Nanobody substitutions against MGC68745 protein

The target was MGC68745 protein from Euteleostomi, possibly a single domain of it.

Target sequence: MEQDYYLELNDRPVVFEKATSVNSVFFDEANKQVFAVRSGGATGVVVKGPEDKNPICFRMEDKGEVKCIKFSLENKILAVQRTSRTVDFINLIQDYSQLEYSQECKAKNARILGFCWTSSTEIVFITDQGIEFYQVLPEKRTVKLLKSHSINVNWYMYCPESAVMLISTANLCNVLQPFYFRAGTVSKMTKFEIELPALIAKSTKVSERDIAMATM

Starting nanobody, numbered sequentially along the chain like the target: QVQLVESGGGLVQAGDSLRLSCAASGRTSILLAMAWFRQAPGKEREFVAAISFILEKTYYADSVRGRFTISKDNAKNTVNLRMNSLKSEDTAIYYCAAVAVIYRKDVEDEDAYKYWGQGTQVTVSS

A model of the two together, with the target as the first chain:
């Protein structure tokens, strides 16, 4: 028997003003925030969560299309991805610093698939060649590599409540490699197999990868 | 870093019009909003008008709505305040203010603004 799944919404939607120049909308699940990104000479950003009376609003220099944007926990450091190899950082605190600093991923020829903040000052880059765990040092405007693990990444999912990331490897789509994040470290946990339902050959042609993603 | 310079103040008679200008220099491409505040002798500084570049909206204190108009001149990177039907109650030092980031504050809140000009005196005589 197949179960139905659906999204539940709050009693009221998060309301944004209509804008002719909005390019993209991003959801930051860890902070439960929506980013509306606008063109207009510089890149304009409006950030609002369900409990905010007033949004966080700012502009940043136009350095290319925003592909991913998230605040660190406690909304102190902004991480912005504009290219496949680099994440840019901005200290958005009450002193209004707009000086950007950046970190290129370390693995040669790797491509950043995404990033996740694991604490107020620790961030992980997920690349197609593995994960790179960093300490962000906002006072010095620098980023320091803490740990990396080589793994061919097919897809990933991060659960901030448990601080666990699951990685599906490109080699074995039914095997998941978990990583556990703590202050200053990331531990590789025991990998496990997921069971795939029996495929029914004629009604729908579904890959093993598609079934593995659906049962997660 | 942003610098703001006000101009256009002076002595006028009640009922006259006056235009204030605020020229911004430095890293102006990241400015989110600019505003005018004023402080009359013996009073606290109060909000007059603001323009939000990100929301493309203007805001006015109730005491000036319909008489004052705030606008941006993109060619000169300036914000203007056209003041019509001036009253003696409008006598004050007018300050230009600007901000690059608003952290969950109203645009009318003076604490939202980081950069301030030196002010320009407007005196309205009867």

Nothing here was measured; structures and outcomes alike are computed predictions.

1. The first substitution was I30L in CDR1, where the isoleucine lay against target M60 and Q98. Predicted affinity was higher, and this variant became the baseline. L30 kept M60 and traded Q98 for target R59. Among other shifts, binder L55 met target V46 and C57, and a backbone hydrogen bond from binder V101 to R59 replaced that from binder I102 to C57. Leucine branches farther from the backbone, which may have suited this target strand better.

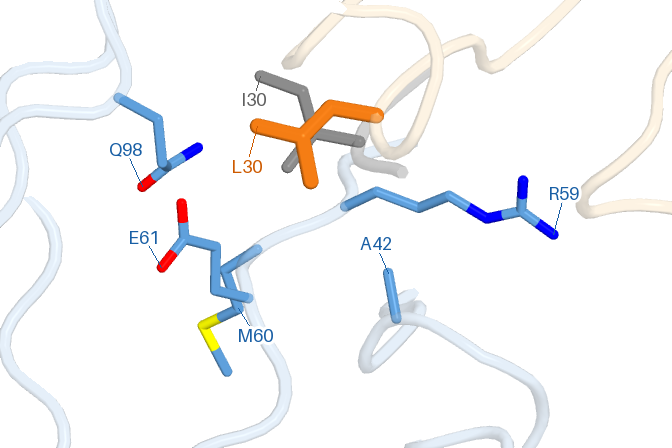
I30L, with the old side chain in gray, the new one in orange, and target A42, R59, M60, E61 and Q98 in blue. Only one of the repeated predictions is pictured each time, with dashes for its possible hydrogen bonds; a bond that most other predictions lack is treated as absent in the text.

2. I102L made the same exchange in CDR3, where I102 rested on target I56, F58 and L92. It was predicted to diminish binding sharply and was dropped. L102 touched target C57 instead and hydrogen-bonded to its backbone, while binder I54 slipped off target G44 and V46. The altered branching probably fitted this hydrophobic patch less well.

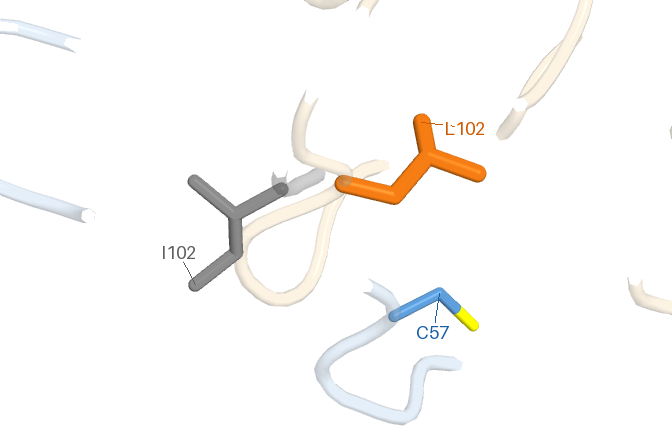
I102L beside target C57, with the old binder laid onto the new pose.

3. L32A shortened a CDR1 side chain that covered target C57, F58 and R59. Predicted affinity was lower, so L32 stayed. Alanine only grazed C57 and F58, and the salt bridge between binder K57 and target E17 disappeared. A methyl group was likely too small to bury this stretch of strand.

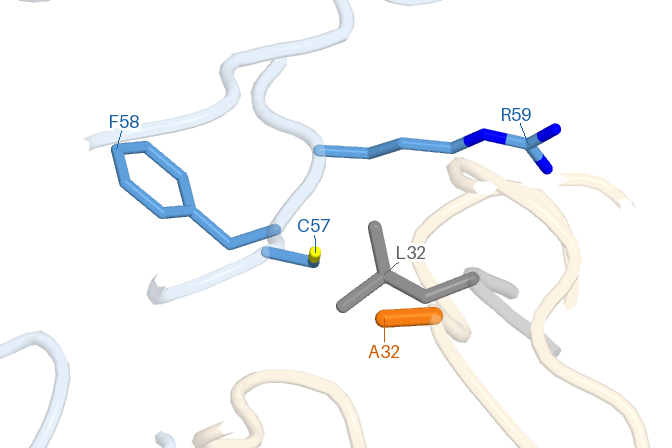
L32A with target C57, F58 and R59.

4. A100Y enlarged a CDR3 residue that had only faint contact with target Y96. The substitution was predicted to boost binding and joined I30L in the baseline. Y100 settled against Y96, binder V101 reached target F58, and binder R27 hydrogen-bonded to the backbone of target S97, although binder I102 left target I56 and F58. The ring plausibly buried aromatic surface beyond alanine's reach.

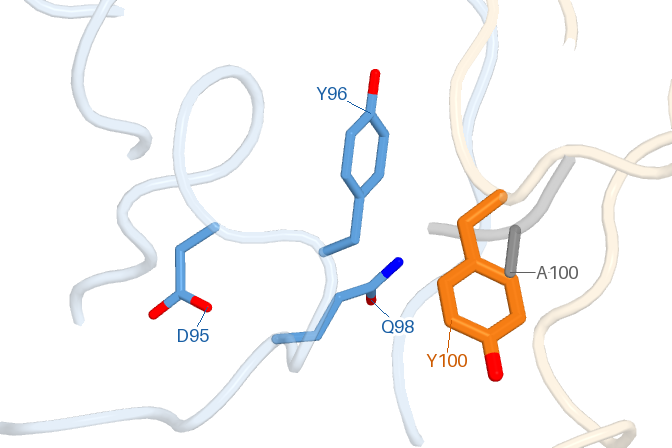
A100Y with target D95, Y96 and Q98.

5. R104Q replaced a CDR3 arginine that formed a salt bridge with target D52, shared a backbone hydrogen bond with target P55 and leaned on target I56. Predicted affinity was far lower, and the baseline stood. The variant could not be placed reliably on the target, so its contacts were unknown. Losing the positive charge opposite D52 was a likely cause.

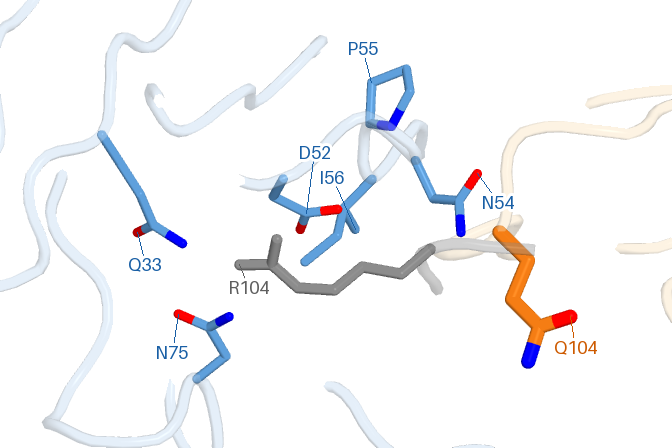
R104Q near target D52, P55, I56 and their neighbours.

6. R104E put an acid in place of the same arginine, the partner of target D52, P55 and I56. This too was predicted to diminish binding greatly, and R104 was retained. No dependable bound arrangement emerged. Glutamate may have been repelled by D52, but the glutamine result suggested that losing arginine was damaging even without repulsion.

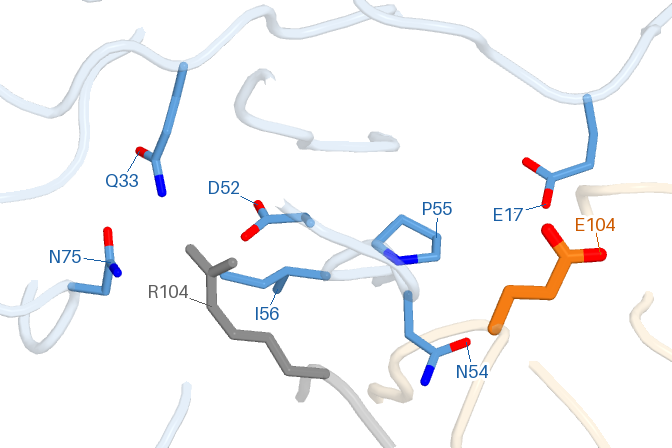
R104E laid onto the earlier design's pose, near target D52, P55 and I56.

7. Y100Q exchanged the binder ring lying on target Y96 for a flexible amide. The variant had much lower predicted affinity and was set aside. Q100 found no stable partner, and binder R27 and Y103 lost their respective contacts with target S97 and N75. Glutamine presumably lacked the flat surface that tyrosine offered Y96.

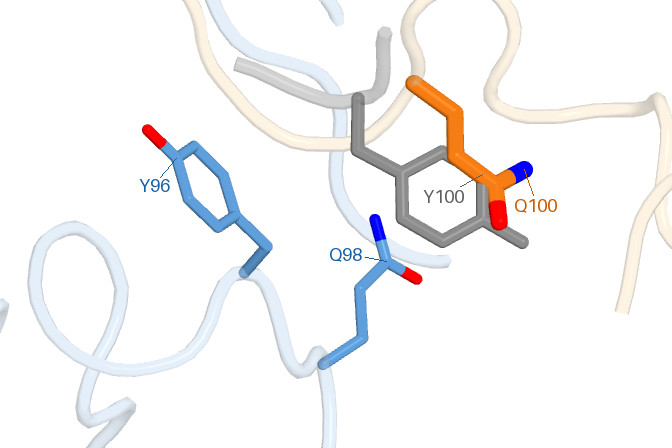
Y100Q with target Y96 and Q98.

8. L32K introduced a positive charge where the binder's leucine sat on target C57 and F58. Predicted affinity fell far below that of the baseline, which was kept. The modelled complex was too uncertain to assign contacts. The cost of burying a charge against nonpolar residues, close to positive target R59, was a plausible reason.

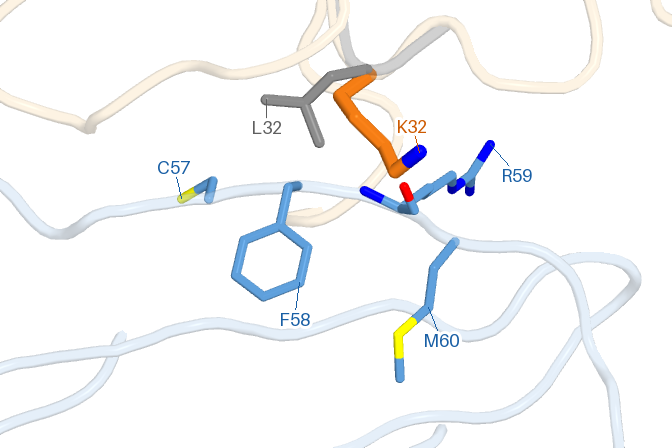
L32K laid onto the earlier design's pose, with target C57, F58, R59 and M60.

9. L31Y changed a CDR1 residue that engaged target R59 through a backbone hydrogen bond. It was predicted to diminish binding severely and was not carried forward. Y31 only brushed R59, and binder R27 lost its bond to target S97. The bulkier ring may have disturbed the loop, though the contacts did little to explain so large an effect.

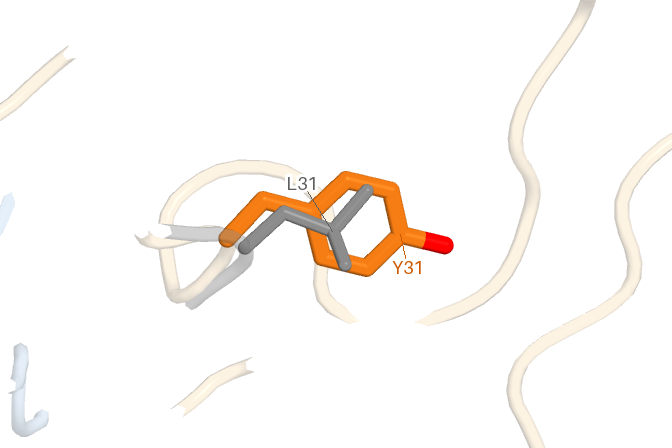
L31Y, with no target residue close enough to be drawn.

10. Y100F and I102V were made together in CDR3, where Y100 lay on target Y96 and I102 paired with the backbone of target C57. Predicted affinity was much lower, and neither was kept. F100 left Y96 for glancing contacts with target F58, R59 and Q98, while V102 preserved the backbone bond. Binder K114 gained a salt bridge with target D95, but binder R104 lost its bond to target P55. The missing hydroxyl, the missing methyl or both could have shifted the loop.

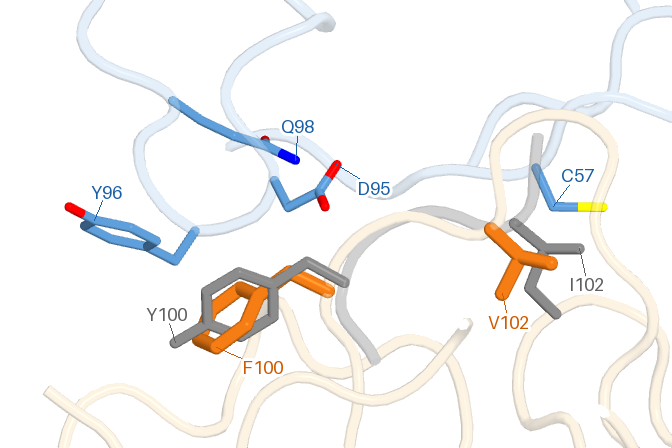
Y100F and I102V with target C57, D95, Y96 and Q98.

11. Y100W placed a larger aromatic group at the binder position resting on target Y96. The baseline was unchanged, as predicted affinity was far lower. W100 scarcely reached Y96. Binder I102 regained target I56 and F58, but its backbone bond to target C57 gave way to one between binder V101 and target R59. Aromatic character alone seemed insufficient, and the indole probably did not fit as tyrosine had.

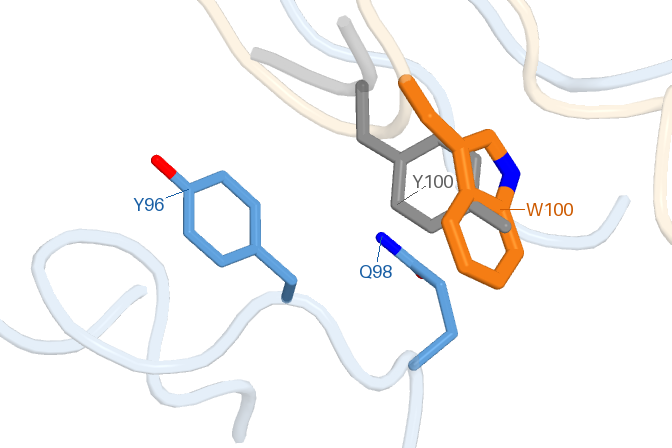
Y100W with target Y96 and Q98.

12. L32F swapped the binder leucine on target C57 and F58 for a phenyl ring. Predicted affinity was essentially unchanged, and the baseline kept leucine. F32 covered the same residues, while binder I54 picked up target R59 and binder R104 hydrogen-bonded to target Q33. Taken with alanine and lysine, this suggested that the site needed nonpolar bulk more than an exact shape.

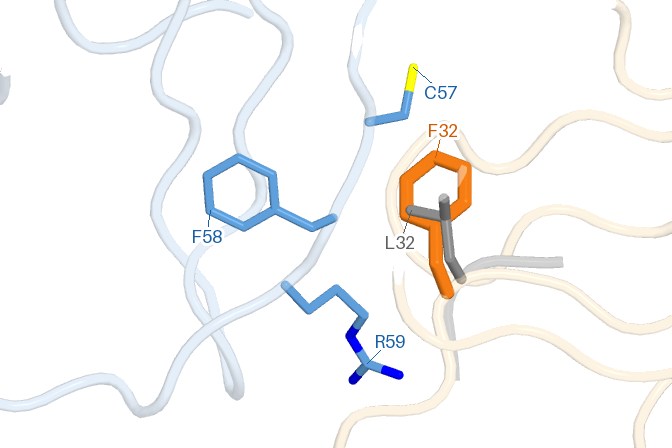
L32F with target C57, F58 and R59.

13. F53G in CDR2 was combined with V101K in CDR3. F53 had lightly touched target R59, and V101 had nestled among target F58, L92 and Y96. The pair was predicted to diminish binding greatly and was discarded. No trustworthy placement was obtained. A charge in the hydrophobic patch or a loop loosened by glycine could each have been responsible.

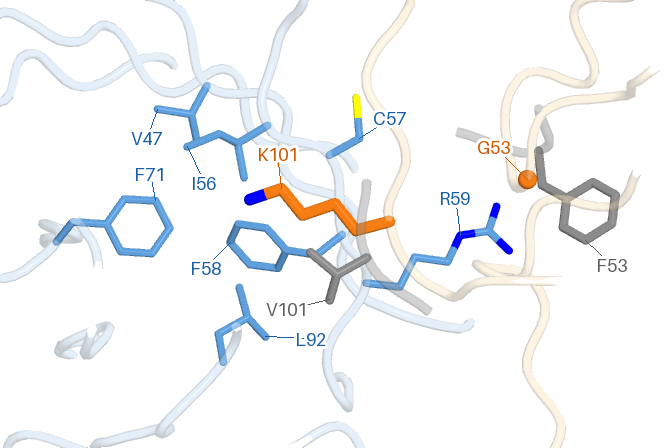
V101K and F53G laid onto the earlier design's pose, near target C57, F58, R59 and L92.

14. F53E gave the binder an acid where phenylalanine had skimmed target R59. Predicted affinity was far lower, so F53 remained. E53 did form a salt bridge with R59, and binder E56 bonded to the backbone of target T20. However, binder Y100 parted from target Y96, binder Y103 left target N75, and binder R104 lost its salt bridge with target D52. The new ion pair apparently could not offset the loss of the ring and these CDR3 contacts.

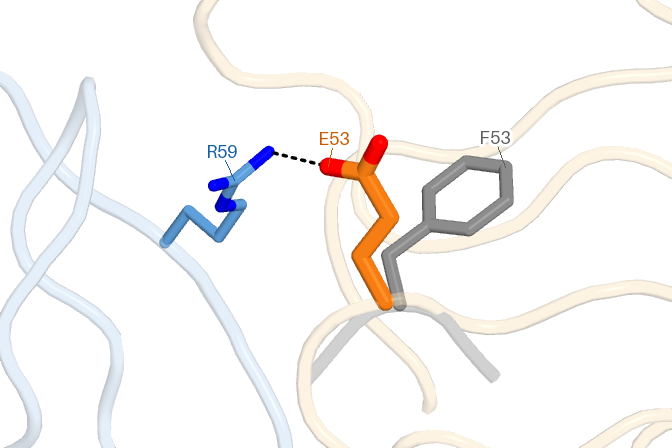
F53E with target R59.

15. R27S and F53Q were tried together. Binder R27 had hydrogen-bonded to the backbone of target S97, and binder F53 had made marginal contact with target R59. This variant also had much lower predicted affinity and was dropped. S27 held no lasting contact, and Q53 remained at the fringe of R59. Binder R104 and K105 engaged target N54, but the same CDR3 contacts vanished as with F53E. That parallel hinted that F53 helped seat the binder, although R27S may also have contributed.

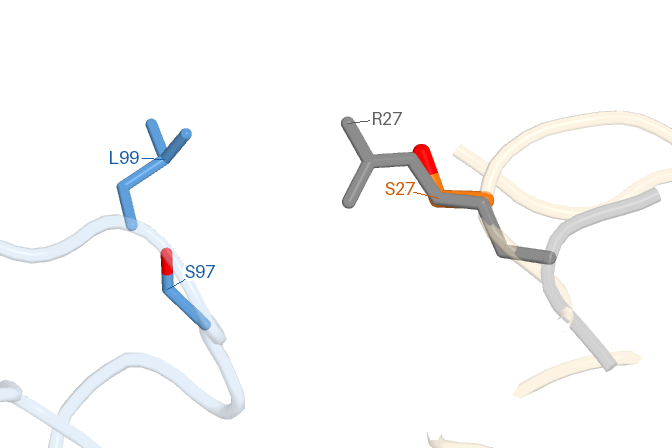
R27S with target S97 and L99.

16. S52N and I54V were paired in CDR2. S52 had no consistent target contact, while I54 made a backbone hydrogen bond to target R38 and lay across target G44, V45 and V46. Together they were predicted to boost binding, and both entered the baseline. N52 just reached target C57. V54 kept R38 and G44 but exchanged V45 and V46 for target R59, and binder Y100 no longer rested on target Y96. CDR2 may have settled more favorably against the strand carrying C57 and R59, but neither substitution could be credited alone.

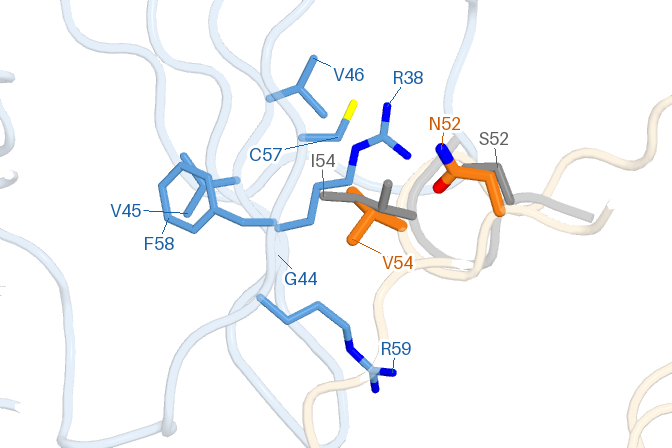
I54V and S52N with target R38, G44, V45, V46, C57, F58 and R59.

The best design was variant 16, carrying I30L, S52N, I54V and A100Y. Its predicted affinity was far higher than that of the starting nanobody, and its interface was modelled with confidence.

Final sequence: QVQLVESGGGLVQAGDSLRLSCAASGRTSLLLAMAWFRQAPGKEREFVAAINFVLEKTYYADSVRGRFTISKDNAKNTVNLRMNSLKSEDTAIYYCAAVYVIYRKDVEDEDAYKYWGQGTQVTVSS

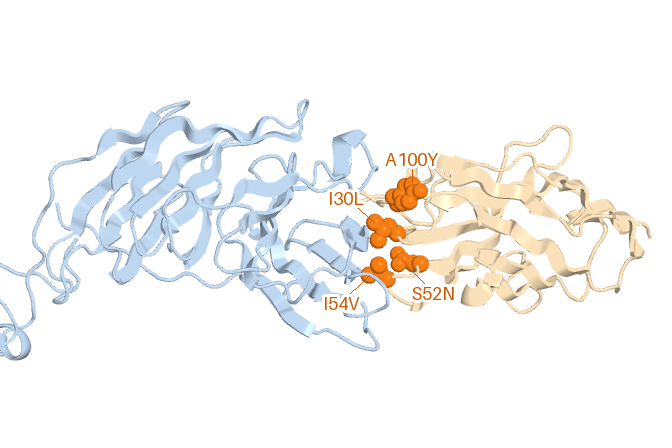
The final complex, with the target in pale blue, the binder in pale orange and the side chains that differ from the start as orange spheres.

Overall, the predictions favored a binder that covered the target strand from I56 to E61 with nonpolar side chains and backbone hydrogen bonds. In CDR1, that meant leucine at 30 against target R59 and M60, leucine over tyrosine at 31, and leucine or phenylalanine at 32 on target C57 and F58. In CDR2, they favored F53 against R59, with N52 and V54 as a pair. Binder K57 paired with target E17, though it was never varied.

In CDR3, the preferred design had V101 in the patch formed by target F58, L92 and Y96, I102 bonded to the backbone of target C57, and arginine at 104 opposite target D52. Tyrosine was the best residue tried at 100, but its contact with Y96 was absent from the final model and may not have been its whole contribution.

The predictions argued against a small or charged residue at binder position 32, a neutral amide or an acid at 104, and polar replacements for F53. They also cautioned against assuming that a conservative exchange such as I102L is harmless, or that a new salt bridge helps when contacts elsewhere are lost.